# A helical minibinder, one mutant at a time

We begin with an 87-residue minibinder that rests two of its helices against a largely loop-built surface. That surface belongs to our target, a dinitrogenase iron-molybdenum cofactor biosynthesis domain-containing protein from Thermotogae.

Target sequence: MKIAVPVKEKSMNSIPDDRFARAKYFLIYDPETGNEEYIEPDNSVAHGAGPMAVNMLTKKGVDALIAFHLGGNAIQAIEAAGIAFYEAFVGTAKENIDAVLRKRK

Starting design: SLTKKERFRIVANLAYKLLRGYKSPDFDKFREEFIEEIRKYISGEMVEKVEKFVEKMREEILANGGNISAVDAAKKVYDFMEKLEKQ

Computed backbone of the complex, before any changes:
């Protein structure tokens, strides 16, 4: 199960970015391997940034997204992709990921 | 029972939700609700100080056209509470 988190820095200690589609990086974490991958969303488009970001996460095999909030188009895309959405809290990306992993029994 | 860190995190999350609405015509109503809710987690003396600090954060967000994010402001609220605890 891979978890995506929008972040401002390439670090598990970064606080999640307020923005989803326009975030500087996506952290993609695999709890089974401990692998941390950082990708940059494509911010060159004027419209459709949310669905484009969701498509990028789908191609990476992301199963869950942690973010503070999503725009309406991003919500629709997440639901269509079958990606679980978890609301972020004010804390590091690692703290947010650990909280989600504890809840998934 | 909640630890100090857990209580401060809850207060910071509540501050984030309030500050996302910094432009709302209903902000004062939401601020009053915020103040009542955080009494459950921090002392009355700390509530008064946090209220003033959150209003300062809102003013900074307004003055900077929203360039200071509500998430960053809420983290400063968390750090502010930790500083008060150490005094």
């Amino acid at each position: 199960m891979k978890i995506a988190v929008p972040v401002k820095e390439k670090s598990m200690n970064s606080i999640p970015d307020d923005r989803f589609a326009r975030a500087k990086y996506f952290l993609i974490y695999d709890p089974e391997t401990g692998n941390e991958e950082y990708i940059e969303p494509d911010n060159s488009v004027a419209h459709g940034a949310g669905p484009m970001a969701v498509n990028m996460l789908t191609k990476k095999g992301v199963d869950a997204l942690i973010a503070f909030h999503l725009g309406g188009n991003a919500i629709q895309a997440i639901e269509a992709a079958g990606i679980a959405f978890y609301e972020a809290f004010v804390g590091t990306a690692k703290e947010n990921i650990d909280a989600v992993l504890r809840k998934r029994k | 029972s909640l630890t100090k860190k857990e209580r401060f995190r809850i207060v910071a999350n509540l501050a984030y939700k309030l500050l996302r609405g910094y432009k709302s015509p209903d902000f004062d109503k939401f601020r009053e609700e915020f103040i009542e809710e955080i009494r459950k987690y921090i002392s009355g003396e700390m509530v008064e100080k946090v209220e003033k600090f959150v209003e300062k954060m809102r003013e900074e967000i307004l003055a900077n056209g929203g360039n200071i994010s509500a998430v960053d402001a809420a983290k400063k609220v968390y750090d502010f509470m930790e500083k008060l605890e150490k005094q």

On the binder's first helix, Arg9 lies against target Phe89 and forms a salt bridge with Glu95. Ala12 touches Val90, while Asn13 meets Phe89 and Val90 and hydrogen-bonds to the Val90 backbone. Further along, Tyr16 rests on target Phe68, and Arg20 on His69. From the fourth helix, Val71 sits against target Asp18 and Phe68, Asp72 pairs with Lys8, and Lys75 leans on Ile15.

Every structure and outcome here is a computed prediction, untested by experiment. Substitutions are always in the binder, and we compare each mutant with the working design, the best so far.

## 1. Val71→Met

Predicted binding after Val71→Met is worse than that of the starting design. Valine fits against target Asp18 and Phe68, but with methionine no reliable bound arrangement emerges. Perhaps the longer chain needs more room than this spot offers.

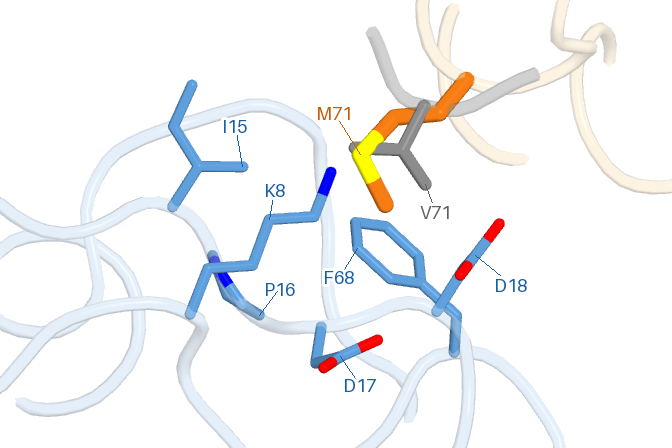
Val71→Met near target Asp18 and Phe68, with the old side chain gray, the new one orange and target residues blue. Only one of the repeated predictions is pictured each time, with dashes for its possible hydrogen bonds; the text counts only contacts that most of the models share.

## 2. Ala12→Tyr, Asn13→Met, Arg20→Gln

Now take Ala12→Tyr, Asn13→Met and Arg20→Gln, and their consequence for complex formation: a predicted loss. The original residues touch target Val90, Phe89 and His69; the mutant's position is uncertain. Tyrosine may crowd Val90, and methionine lacks asparagine's polar amide, but we cannot separate the effects.

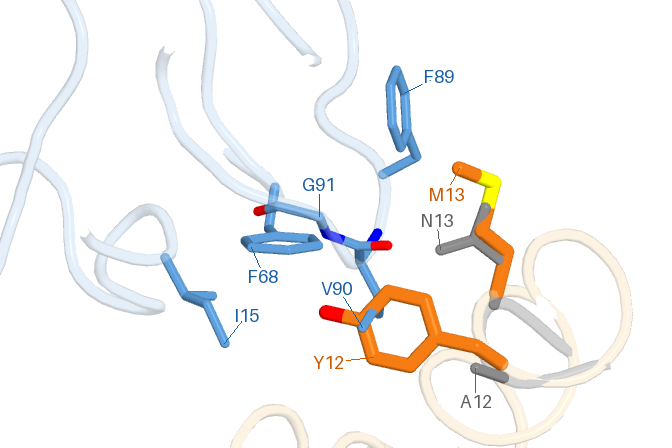
Asn13→Met and Ala12→Tyr, laid onto the earlier pose near target Phe89 and Val90.

## 3. Arg9→Met, Asn13→Leu, Arg20→Met

The combination of Arg9→Met, Asn13→Leu and Arg20→Met is expected to hurt binding, and it yields no dependable pose. All the replacements are hydrophobic, so these side chains can no longer pair with target Glu95 or hydrogen-bond to the Val90 backbone. That is a plausible cost.

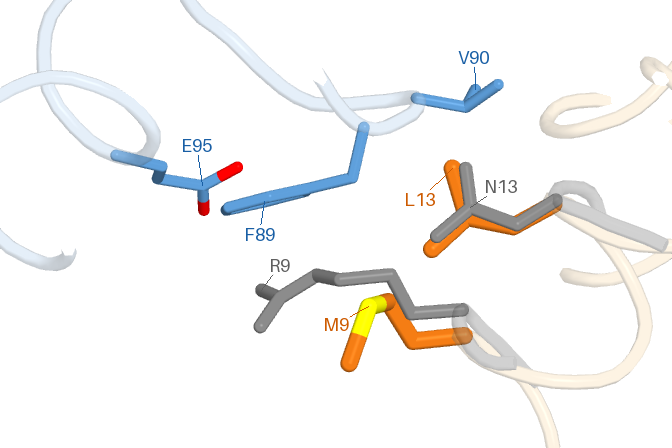
Asn13→Leu and Arg9→Met, superimposed on the earlier pose beside target Phe89, Val90 and Glu95.

## 4. Phe8→Leu, Met57→Lys, Glu82→Lys

Putting Phe8→Leu, Met57→Lys and Glu82→Lys into the binder leaves predicted binding about as it is. None of these positions touches the target consistently, before or after. Binder Tyr16 picks up contact with target Asp18, to no evident benefit, and we keep the starting design.

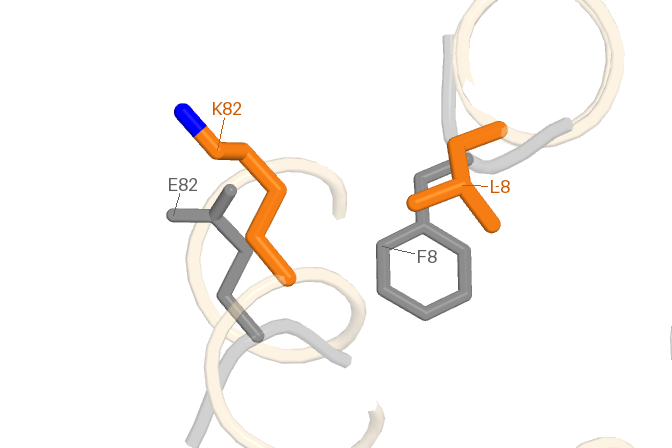
Phe8→Leu and Glu82→Lys, with no target residue near enough to draw.

## 5. Arg9→Gln

With Arg9→Gln, modelled binding is better than that of the working design. Arginine's salt bridge to target Glu95 becomes a neutral hydrogen bond, and the packing against Phe89 drops away. The contacts alone don't explain the gain, though a shorter chain may be easier to accommodate here. We carry Gln9 forward.

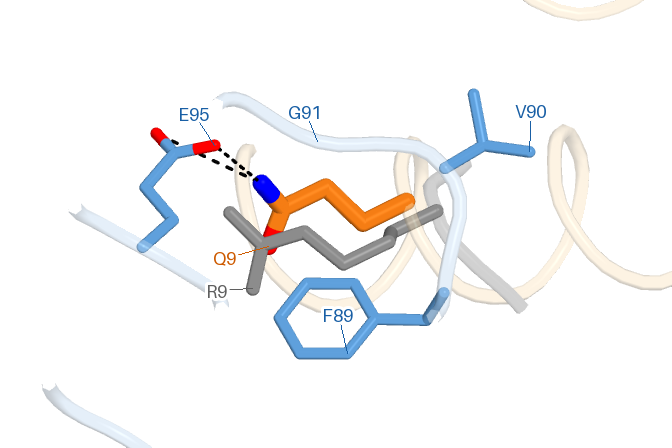
Arg9→Gln beside target Phe89 and Glu95.

## 6. Asn13→Thr, Ile35→Leu, Phe53→Glu

Next come Asn13→Thr, Ile35→Leu and Phe53→Glu, and the predicted result for the complex is a large gain. Thr13 does what asparagine did, touching target Phe89 and hydrogen-bonding to the Val90 backbone. Positions 35 and 53, on the middle helices, make no lasting target contact in either form.

Meanwhile, binder Gln9 settles against Phe89, and Tyr16 and Ala74 stop packing against Val90. The binder may be seated slightly differently, but we cannot credit any one substitution. All three enter the working design.

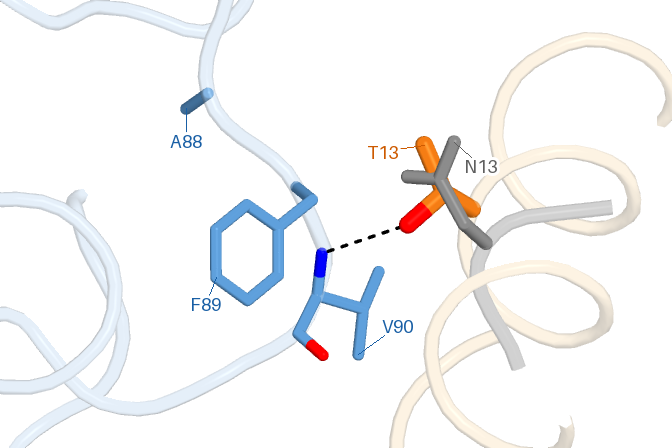
Asn13→Thr alongside target Ala88, Phe89 and Val90.

## 7. Tyr16→Phe, Arg20→Trp, Ser69→Tyr

Together, Tyr16→Phe, Arg20→Trp and Ser69→Tyr are predicted to hurt binding. Tyr16 touches target Phe68 and Asp18 and hydrogen-bonds to the latter; phenylalanine, lacking the hydroxyl, keeps only Phe68. Trp20 still meets His69. In a binder loop, Ser69 grazes target Lys8, whereas Tyr69 lies against Arg19 and hydrogen-bonds to it. That new contact apparently cannot offset the costs, which may include losing Asp18.

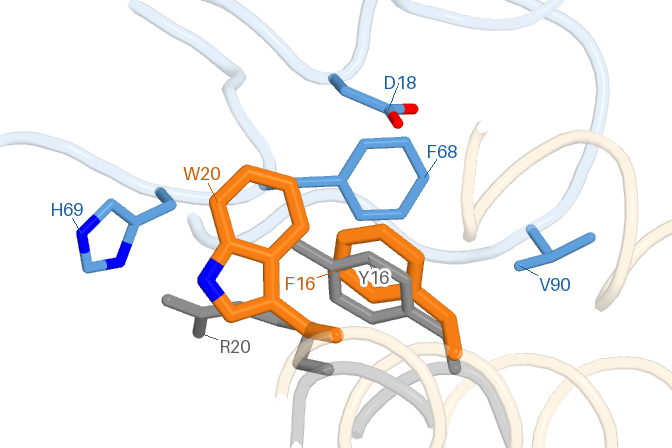
Tyr16→Phe and Arg20→Trp near target Asp18, Phe68 and His69.

## 8. Arg20→Glu

Arg20→Glu greatly weakens predicted binding to the target. Arginine lies along target His69, while the glutamate mutant cannot be placed with confidence. We have shortened the chain and reversed its charge near target Asp18, so both lost packing and repulsion could contribute.

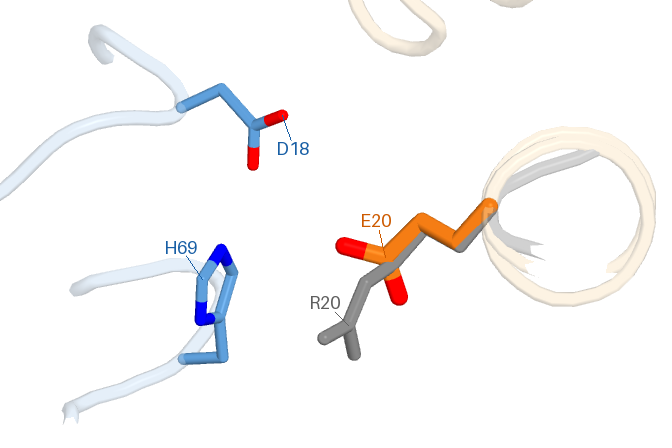
Arg20→Glu, laid onto the earlier pose near target Asp18 and His69.

## 9. Gln9→Val, Tyr16→Phe, Lys17→Trp

After Gln9→Val, Tyr16→Phe and Lys17→Trp, computed binding is far worse than that of the working design, and the pose is unresolved. The original side chains hydrogen-bond to target Glu95 and Asp18 and, in Lys17's case, form a salt bridge with Glu87. Stripping these acidic groups of their partners probably adds up.

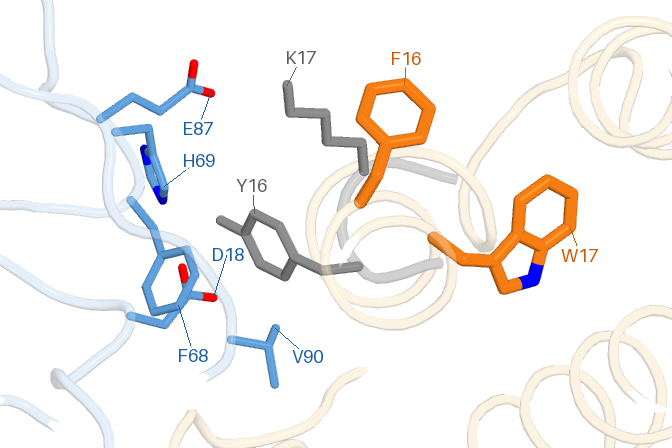
Tyr16→Phe and Lys17→Trp, superimposed on the earlier pose near target Asp18, Phe68 and Glu87.

## 10. Lys17→His, Arg20→Ser, Val71→Leu

Consider Lys17→His, Arg20→Ser and Val71→Leu, and their effect on complex formation: a large predicted loss. We get no trustworthy pose, so any explanation is tentative. Mostly neutral histidine is a poor replacement for lysine opposite target Glu87, serine may fall short of His69, and leucine adds bulk beside Asp18 and Phe68.

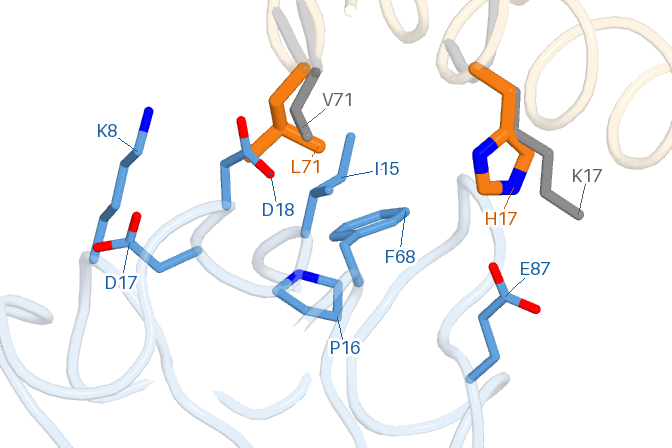
Val71→Leu and Lys17→His, laid onto the earlier pose near target Asp18, Phe68 and Glu87.

## 11. Gln9→Arg

The Gln9→Arg change is expected to hurt binding badly. Yet arginine keeps the contact with target Phe89, lies against Glu95 and turns the hydrogen bond into a salt bridge. Those contacts don't account for the drop. Still, we have now made this swap in both directions, on different backgrounds, and both comparisons favor glutamine.

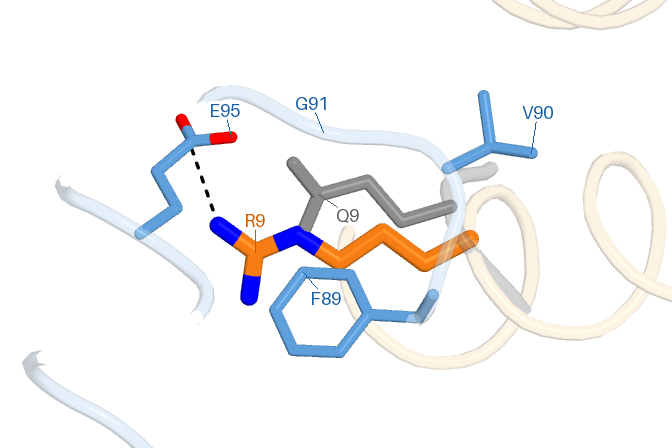
Gln9→Arg beside target Phe89 and Glu95.

## 12. Tyr16→His

Tyr16→His sharply weakens modelled binding, leaving the binder without a well-defined placement. Tyrosine spans target Phe68 and Asp18. Histidine is also aromatic and can donate a hydrogen bond, but its smaller ring may lack the reach to serve both partners.

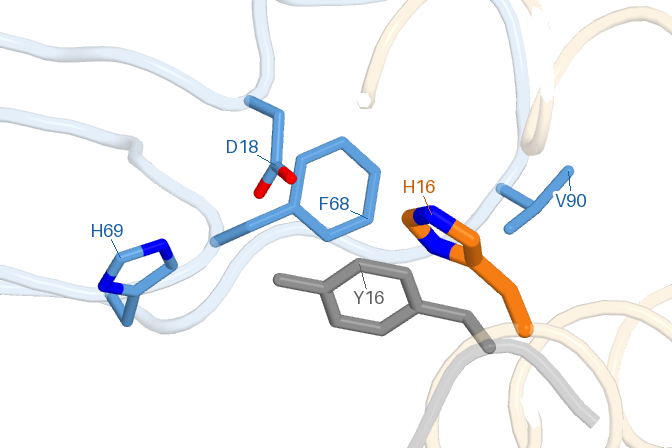
Tyr16→His, superimposed on the earlier pose near target Asp18 and Phe68.

## 13. Thr13→Phe, Ala74→Ser, Lys75→Phe

With Thr13→Phe, Ala74→Ser and Lys75→Phe, predicted binding falls far below that of the working design. Phe13 touches target Glu87, giving up threonine's contact with Phe89 and its bond to the Val90 backbone. Ser74, like alanine, only brushes Val90. Phe75 keeps lysine's contact with Ile15 and spreads onto Phe68, Val90 and Gly91. So broader packing need not help, and the missing backbone bond is one suspect.

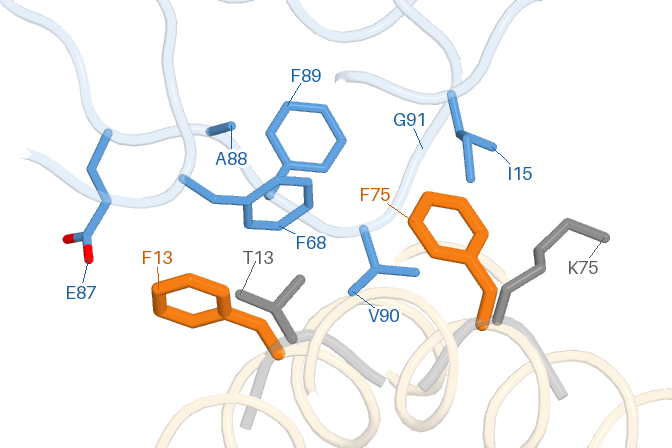
Lys75→Phe and Thr13→Phe among target Ile15, Phe68, Glu87, Phe89 and Val90.

## 14. Gln9→Tyr, Lys76→Arg, Val77→Ile

For Gln9→Tyr, Lys76→Arg and Val77→Ile, the computed consequence for the complex is a large loss. Tyr9 preserves the Phe89 contact and the hydrogen bond to Glu95, and also presses against target Val90, Gly91 and Glu95. Binder Ala74 gains packing against Val90, while positions 76 and 77 remain without steady target contact. Nothing here clearly explains the result, although bulk at position 9 may again be unwelcome.

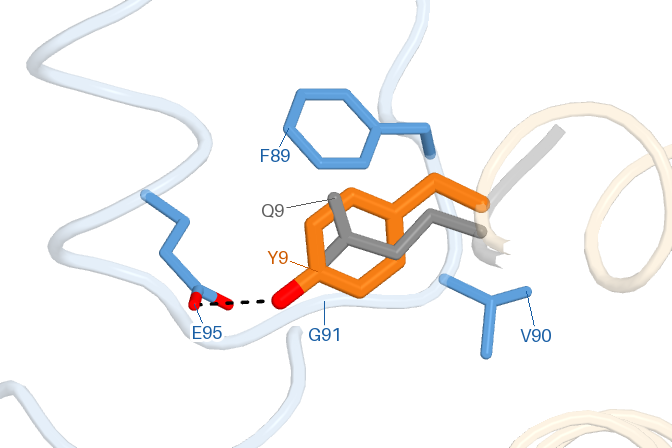
Gln9→Tyr against target Phe89, Val90, Gly91 and Glu95.

## 15. Thr13→Val, Lys17→Met, Val71→Leu

The set Thr13→Val, Lys17→Met and Val71→Leu is predicted to hurt binding severely, and no convincing pose appears. Valine has threonine's shape but no hydroxyl to offer the target's Val90 backbone. Methionine resembles lysine without the charge for Glu87. Leucine again enlarges position 71, so any of them could be responsible.

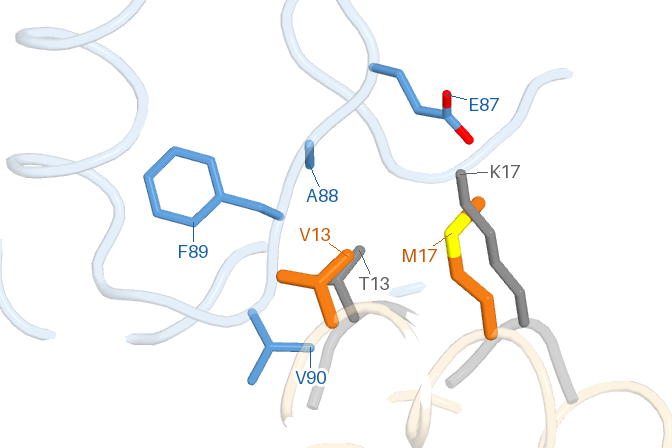
Thr13→Val and Lys17→Met, laid onto the earlier pose near target Glu87, Phe89 and Val90.

## 16. Tyr16→Trp

Tyr16→Trp greatly weakens expected binding to the target. Tryptophan still touches target Asp18 and Phe68 and reaches Val90, but the hydrogen bond to Asp18 disappears. Binder Val71 also loses its hold on Asp18 and Phe68, which suggests that the larger ring displaces its neighbor from their shared patch.

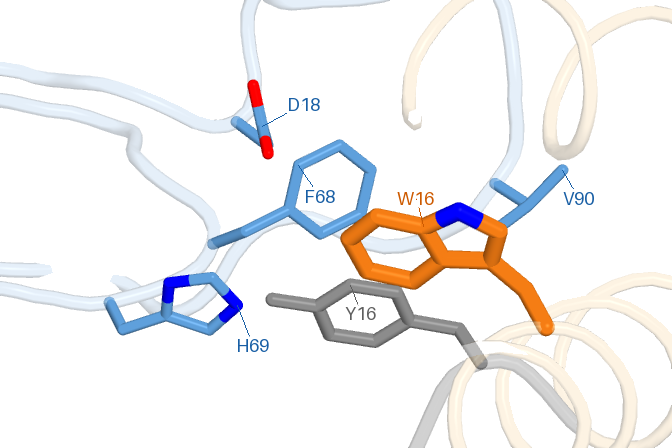
Tyr16→Trp near target Asp18, Phe68 and Val90.

## What this target wants

Our best design is mutant 6, carrying Arg9→Gln, Asn13→Thr, Ile35→Leu and Phe53→Glu. Its interface is modelled with confidence, and its predicted binding is far better than at the start.

Final design: SLTKKERFQIVATLAYKLLRGYKSPDFDKFREEFLEEIRKYISGEMVEKVEKEVEKMREEILANGGNISAVDAAKKVYDFMEKLEKQ

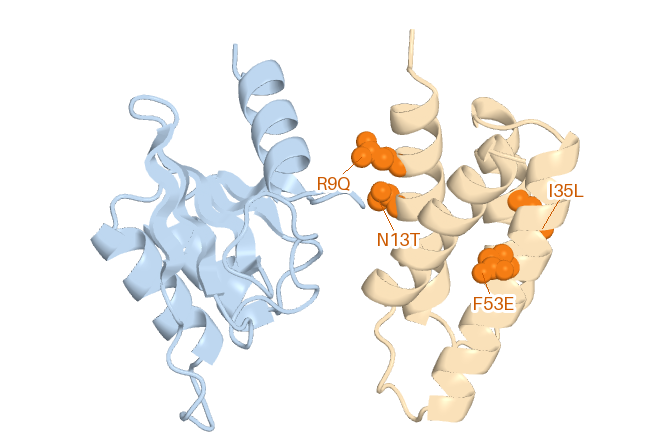
The final complex, with the target pale blue, the binder pale orange and side chains that differ from the start as orange spheres.

The predictions favor a first helix that combines close packing with well-placed polar groups. The clearest preferences, from single substitutions, are glutamine over arginine at position 9, facing target Phe89 and Glu95; tyrosine at 16, spanning Asp18 and Phe68; and arginine over glutamate at 20, along His69. On the fourth helix, compact valine is preferred to methionine at 71.

Combined substitutions suggest, less firmly, a small hydrogen-bonding residue such as threonine at 13 for the Val90 backbone, alanine at 12 against Val90, and lysine at 17 for Glu87. Around the edges of the modelled interface, binder Lys5 pairs with target Glu95, Asp72 pairs with Lys8, and Lys75 rests on Ile15.

The predictions argue against extra bulk at 9, 16 and 71, negative charge at 20, and trading polar partners for hydrophobic ones. They favor side chains that fit and keep their hydrogen bonds over those that simply touch more of the target.